# Substitutions in a minibinder against a bacterial FERM domain-containing protein

The target is a bacterial FERM domain-containing protein: MDHDIELRFQKLKTHLELTFGEGMDLQAMLFLIGVNELGLGYKNFSKQEKTDLFHIAICTLLEPYGYYEFEGRDEESWPHFKLLKTLPPLEHREQQHLMKQSMLDYFIANDYYSEQA

The starting minibinder is: SELADLLGMSDEEIAKYEGLDEEGAKKLYKELQAEGIDMTYEEFERKAQMVSLLAAMFALSEDENQ

Computed backbone of the complex, before any changes:
């Protein structure tokens, strides 16, 4: 178990909860990233739009790792991505580790969070 | 499940996307084509990777609530 990543992720979660309120689980974090990348602010999203926001979040998180490439925005400002390579077969735990690391990278790179002691 | 409701898929369908390697993905795609899906392999790959990662993320969230 990568205990370091779990501790780092929990600190990020606590930070985001101070800003956005209680209940900032992984699903909420993905939603937040998707809304942030869409750039239209918070509004009432349909079920399909929420699914698309989760997709946008995953693509955004994994683009620096070479798995996705941004292709541009459609007429409604929704970003679209091309899959460049698939992940190797990972167990749930390994996939979760990748996603936690990518979220840390995202929020740090965008100056929303800092891990300085 | 919450993910099943969000995606409009059963939990059984979602489970088919977990742990796929390249051969497994191609096999699943052929099964879905036989069932009449209307998507390209590239669209399928994007969906498959998204479903797999979301399943892992939602499973982690449930564990933390216990």
């Amino acid at each position: 178990m990568d205990h370091d990543i779990e501790l780092r992720f929990q600190k990020l979660k606590t930070h985001l909860e101070l800003t956005f309120g209680e209940g900032m689980d992984l699903q909420a974090m993905l939603f937040l990233i998707g809304v942030n990348e869409l750039g239209l602010g918070y509004k009432n999203f349909s079920k399909q739009e929420k699914t698309d926001l989760f997709h946008i979040a995953i693509c955004t998180l994994l683009e620096p790792y070479g798995y996705y490439e941004f292709e541009g925005r459609d007429e409604e400002s929704w970003p679209h991505f091309k899959l460049l390579k698939t992940l190797p077969p990972l167990e749930h735990r390994e996939q979760q580790h990748l996603m936690k690391q990518s979220m840390l990278d995202y929020f740090i790179a965008n100056d929303y969070y800092s891990e300085q002691a | 499940s919450e993910l099943a409701d969000l995606l409009g898929m059963s939990d059984e369908e979602i489970a088919k996307y977990e742990g796929l390697d390249e051969e497994g993905a191609k096999k699943l795609y052929k099964e879905l084509q036989a069932e009449g899906i209307d998507m390209t392999y590239e669209e399928f790959e994007r969906k498959a990777q998204m479903v797999s990662l979301l399943a892992a993320m939602f499973a982690l969230s449930e564990d933390e609530n216990q």

All structures and outcomes here are computed, and none is measured.

## Step 1: E45Q

E45Q removes the charge of Glu45 in the binder's fourth helix. The starting design cannot be placed reliably on the target, so its contacts are unknown. The variant's interface is predicted to bind about as well. Its placement is also uncertain, and the start remains the working design.

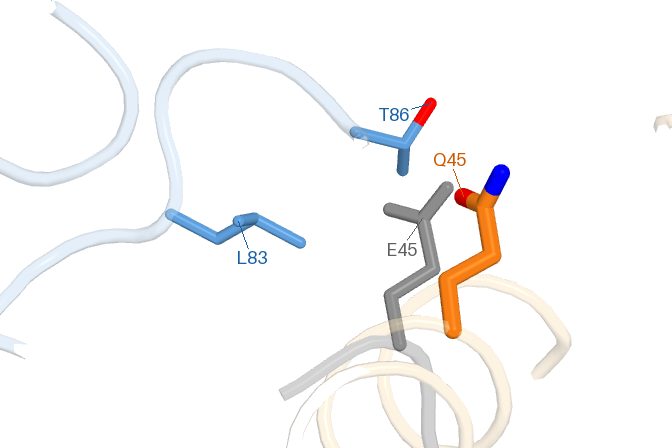
E45Q near target Leu83 and Thr86, with the old side chain gray, the new one orange and target residues blue. In every panel, a dashed line is a polar contact in that particular model; the text follows the consensus of the predictions, so the two can differ.

## Step 2: A56Q

A56Q puts a longer, polar side chain at Ala56, a helix 4 residue with no established partners. Adding it is expected to make little difference to binding. No clear binding mode emerges, and alanine stays.

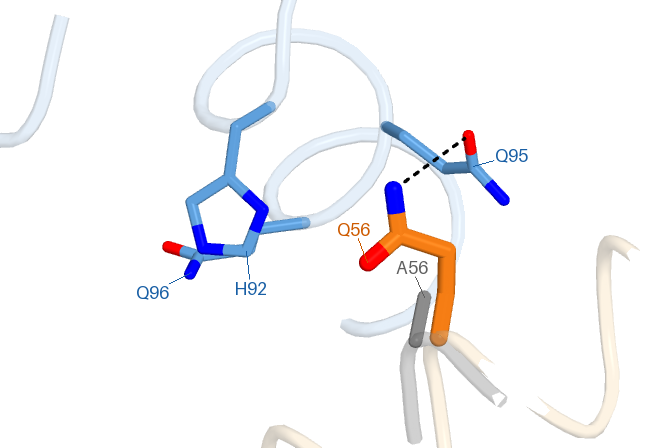
A56Q with target His92, Gln95 and Gln96.

## Step 3: F58N and L60G

These substitutions remove two hydrophobic side chains, their contacts unresolved, from helix 4. Built from the working design, the variant is the weaker binder in the prediction and is dropped. Lost nonpolar surface or a helix loosened by glycine could be responsible.

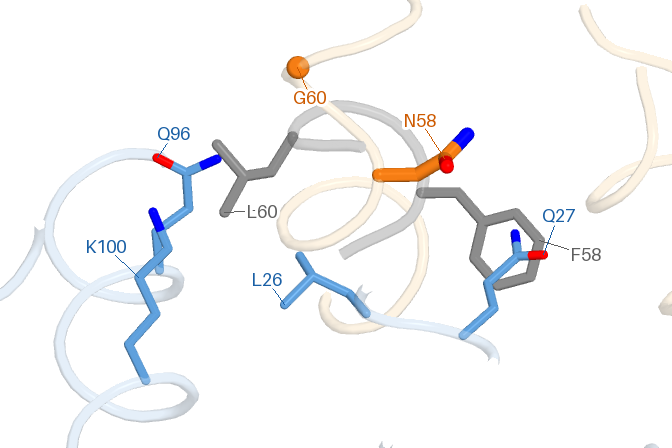
F58N and L60G with target Leu26, Gln27, Gln96 and Lys100.

## Step 4: E18W

E18W places a bulky aromatic ring at Glu18, a binder loop residue whose partners are undetermined. The predicted effect is weaker binding, so glutamate stays. There are no dependable contacts to explain the loss.

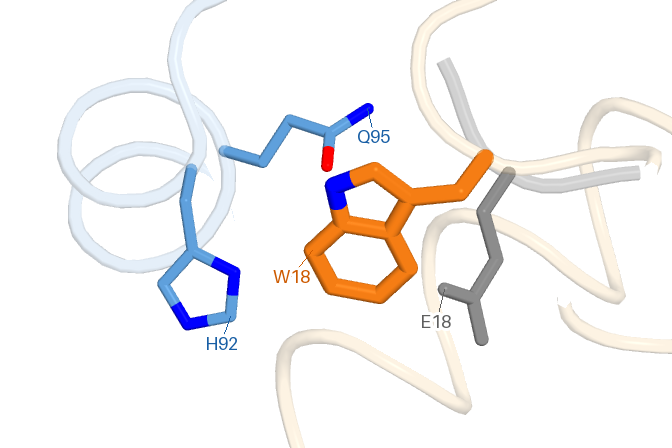
E18W with target His92 and Gln95.

## Step 5: R46V and S61E

In helix 4, Arg46 becomes a small hydrophobic residue and Ser61 an acidic one; neither has assigned contacts beforehand. All told, the variant is predicted to bind more strongly, and it becomes the working design.

The binder now takes a defined position. Val46 rests against target Leu83, while Glu61 meets target Asp25 despite their like charges. The nonpolar pairing looks the more favorable, but this step does not separate the two.

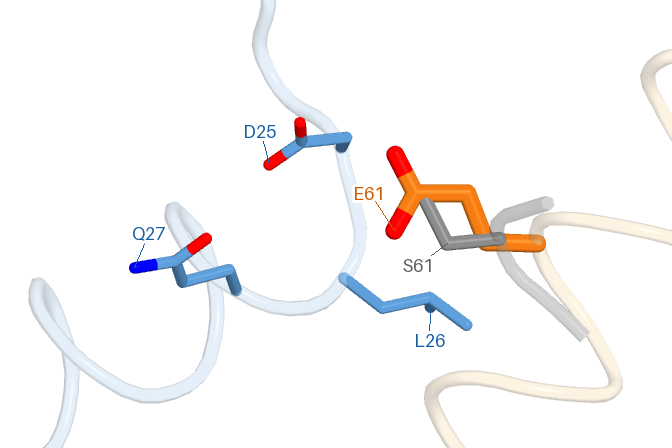
S61E with target Asp25, Leu26 and Gln27.

## Step 6: L7V and F58L

L7V shortens Leu7 in helix 1, which grazes target Thr51, and F58L removes the ring of Phe58, which lies against target Gln27. The variant is expected to bind far less strongly and is set aside. It loses its defined placement, and either substitution could be the cause.

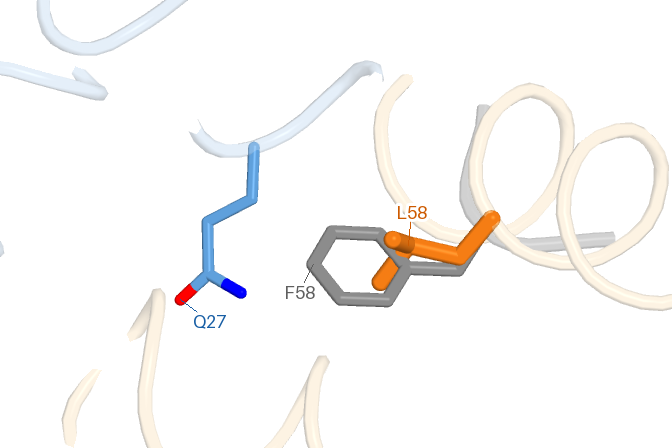
F58L with target Gln27.

## Step 7: F58L

Here F58L alone replaces the ring that meets target Gln27. The interface is modelled to bind far worse, again without a settled position. This substitution therefore suffices for a large loss, perhaps because branched leucine cannot supply a broad, flat face. Phe58 stays.

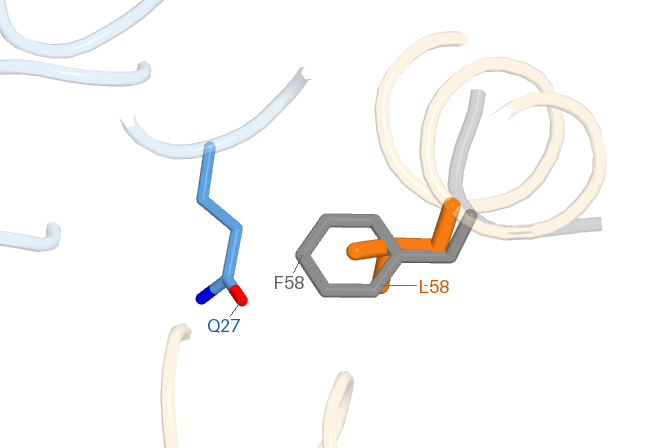
The single substitution F58L beside target Gln27.

## Step 8: Q49L

Q49L replaces Gln49 in helix 4, which hydrogen-bonds to target Tyr68 and the backbone of target Leu87 while nestling against Thr86 and Leu87. Adding it is predicted to make binding much weaker. The variant's contacts cannot be assigned, but a leucine side chain can form neither hydrogen bond, a plausible reason for the loss. Gln49 is retained.

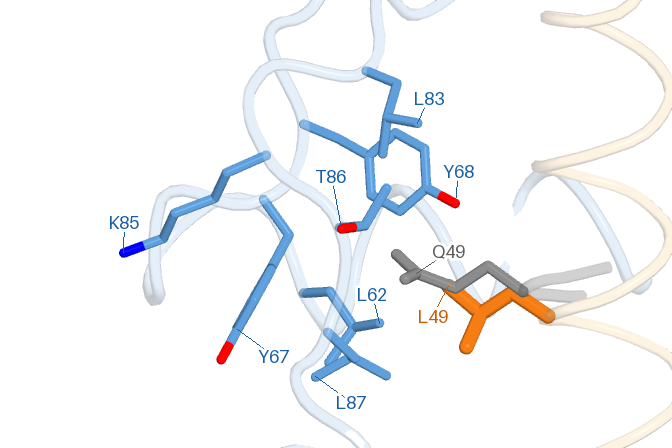
Q49L with target residues including Tyr68, Thr86 and Leu87.

## Step 9: L60W

L60W enlarges binder Leu60, which touches target Leu26, Gln96 and Lys100. Compared with the working design, the variant is expected to be the weaker binder and is not kept. Its docking is uncertain; the indole may be too large for the space between these residues.

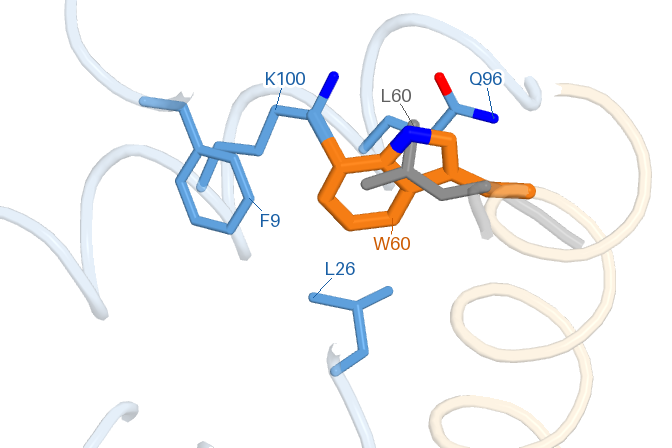
L60W with target Phe9, Leu26, Gln96 and Lys100.

## Step 10: D21M and E64Q

Two binder residues lose their negative charge. Asp21, in a loop, rests on target Pro89. Glu64, in helix 4, hydrogen-bonds to target Gln10 and lies near the like-charged target Glu6. The computed effect is much weaker binding, and the pair is discarded. No reliable complex remains to show which change matters.

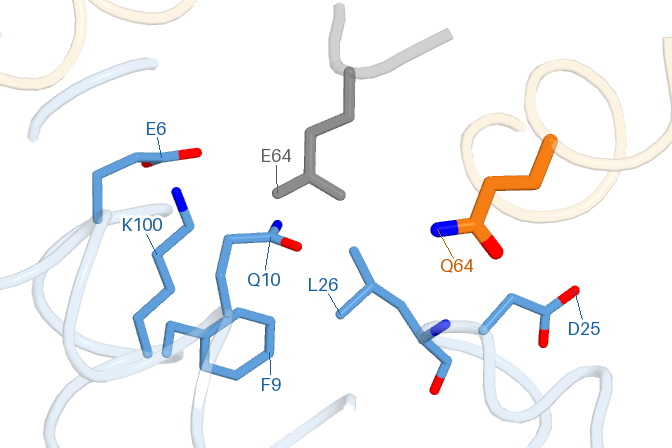
E64Q laid onto the working design's pose, with target residues including Glu6, Gln10 and Asp25.

## Step 11: D21V

D21V changes only the loop aspartate beside target Pro89. All told, the variant is computed to bind far more weakly, with no dependable orientation. Both variants with a hydrophobic residue here fare badly, so aspartate may support the loop's shape or solvation, though the proline contact alone does not explain this. Asp21 stays.

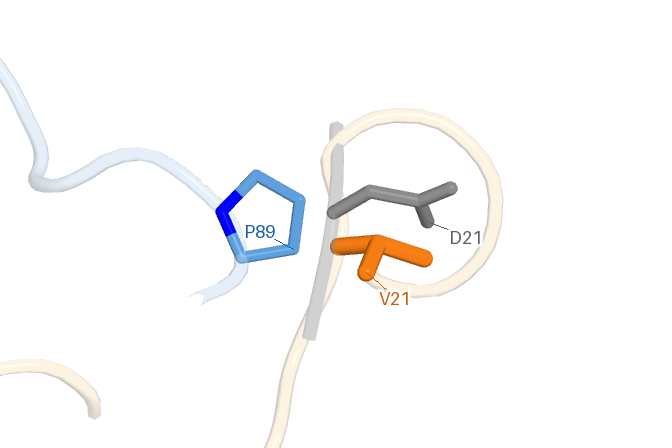
D21V laid onto the working design's pose, beside target Pro89.

## Step 12: F58R and E64H

F58R puts a flexible cation in place of the ring against target Gln27, and E64H replaces the hydrogen-bond partner of target Gln10. The variant is modelled to bind far less strongly and is dropped. Its contacts are unresolved. The loss fits a need for phenylalanine at binder position 58, although His64 may contribute.

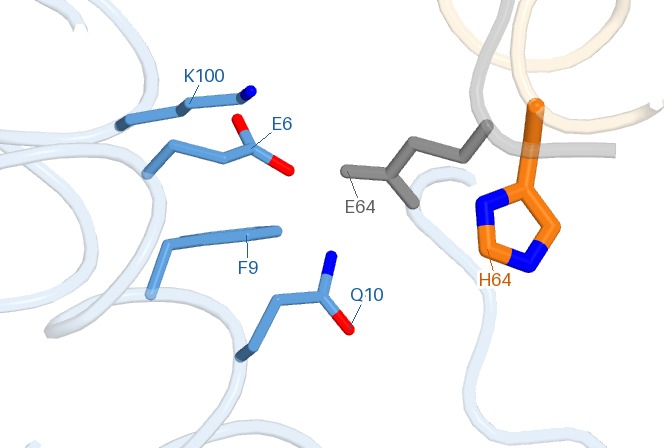
E64H with target Glu6, Phe9, Gln10 and Lys100.

## Step 13: L60A

L60A trims the leucine lying among target Leu26, Gln96 and Lys100. The interface is predicted to bind better, and the substitution joins the working design.

Ala60 keeps only the contact with Gln96. Together with the tryptophan result, this suggests that the site has little room. Glycine is smaller still, but it favors helices less and appears only alongside F58N.

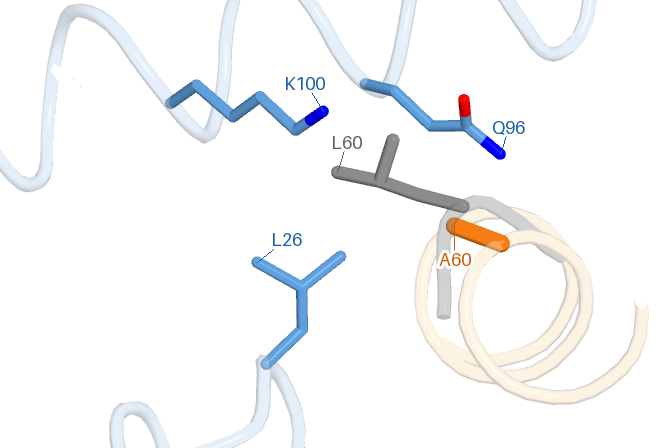
L60A with target Leu26, Gln96 and Lys100.

## Step 14: E45Q and M57V

E45Q neutralizes a residue that only brushes target Leu83 and Thr86. M57V shortens Met57, also in helix 4, which contacts target Leu26, Leu30, Met99 and Met103. Adding the pair is expected to make binding tighter, and both are carried forward.

Gln45 remains peripheral. Val57 keeps Leu26, Leu30 and Met99, gives up Met103 and gains target Gln27. Binder Glu18 now meets target His92, and Ala60 reaches target Leu26. Meanwhile, binder Leu53 leaves target Met99, and Glu61 loses its packing and backbone hydrogen bond with target Leu26. A compact valine may let the helix settle differently. E45Q is neutral in step 1, but in another background, so the credit remains uncertain.

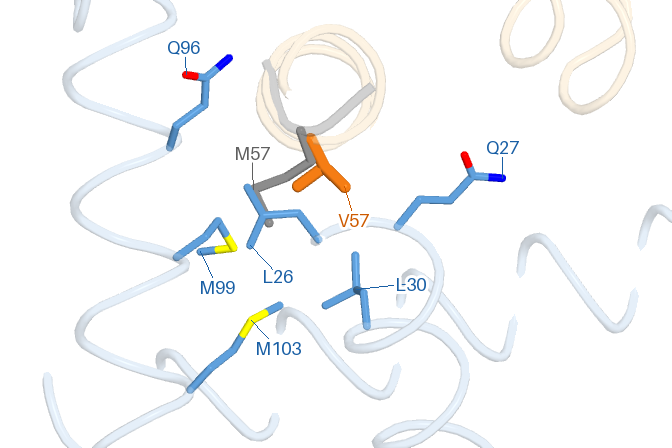
M57V with target Leu26, Gln27, Leu30, Gln96, Met99 and Met103.

## Step 15: D5N and L54M

D5N alters Asp5 in helix 1, whose backbone hydrogen-bonds to target Lys47. L54M alters binder Leu54 in helix 4, seated against target Phe54 and Ile58. Built from the working design, the variant is modelled as the weaker binder, and neither substitution is kept.

Asn5 preserves the backbone bond, but Met54 loses target Ile58, and binder Met50 loses target Thr51. This hints that branched leucine fills the hydrophobic patch better, though an effect of the lost charge cannot be excluded.

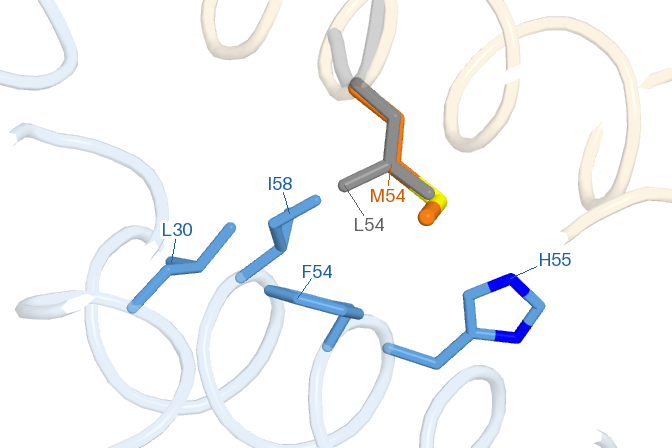
L54M with target Leu30, Phe54, His55 and Ile58.

## Step 16: E61S

E61S returns binder Glu61, which sits close to the like-charged target Asp25, to serine. The predicted effect is stronger binding, and the variant becomes the working design.

Ser61 hydrogen-bonds to Asp25, plausibly replacing repulsion with attraction. This points to R46V as the source of the gain in step 5, although other residues have changed since.

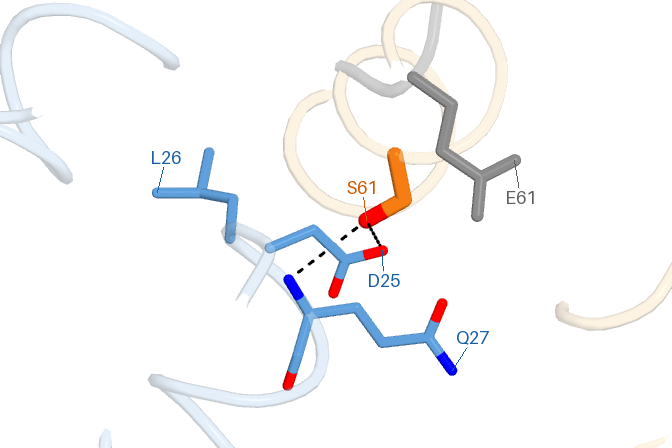
E61S with target Asp25, Leu26 and Gln27.

## The design with E45Q, R46V, M57V and L60A

The best design of the series, predicted to bind far better than the start, is: SELADLLGMSDEEIAKYEGLDEEGAKKLYKELQAEGIDMTYEEFQVKAQMVSLLAAVFAASEDENQ

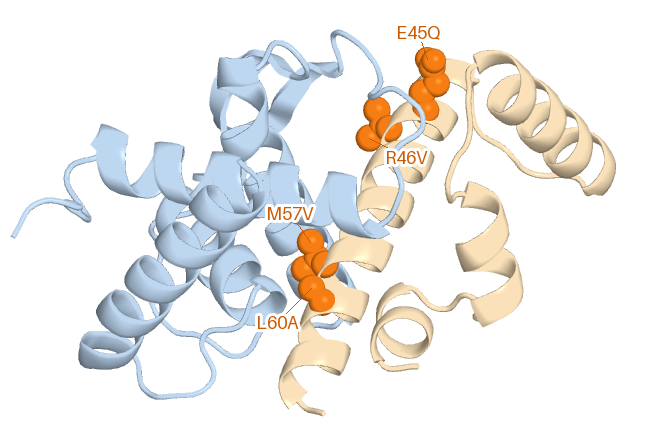
The whole final complex, with the target pale blue, the binder pale orange and side chains that differ from the start as orange spheres.

## What the target wants from a binder

The predictions favor an interface carried by helix 4, with a hydrophobic center. There, binder Leu53 and Leu54 meet target Ile58, Val57 meets target Leu26 and Leu30, and the aromatic Phe58 lies against target Gln27 and Phe54. Earlier in the helix, Met50 covers target Thr51 and His55, and the small, nonpolar Val46 touches target Leu83.

Around this center, the models favor hydrogen-bonding side chains: Gln49 for target Tyr68 and the Leu87 backbone, Ser52 for target Gln95, and Ser61 for target Asp25. Position 60 does best with a small helix former. Outside the helix, Glu2 bonds to target Gln27, Glu18 bonds to target His92, and Asp21 rests on target Pro89.

The largest predicted losses accompany removing the ring at binder position 58 or making position 49 or 21 hydrophobic. The predictions also argue against tryptophan at 18 or 60, and against a negative charge at 61, beside target Asp25.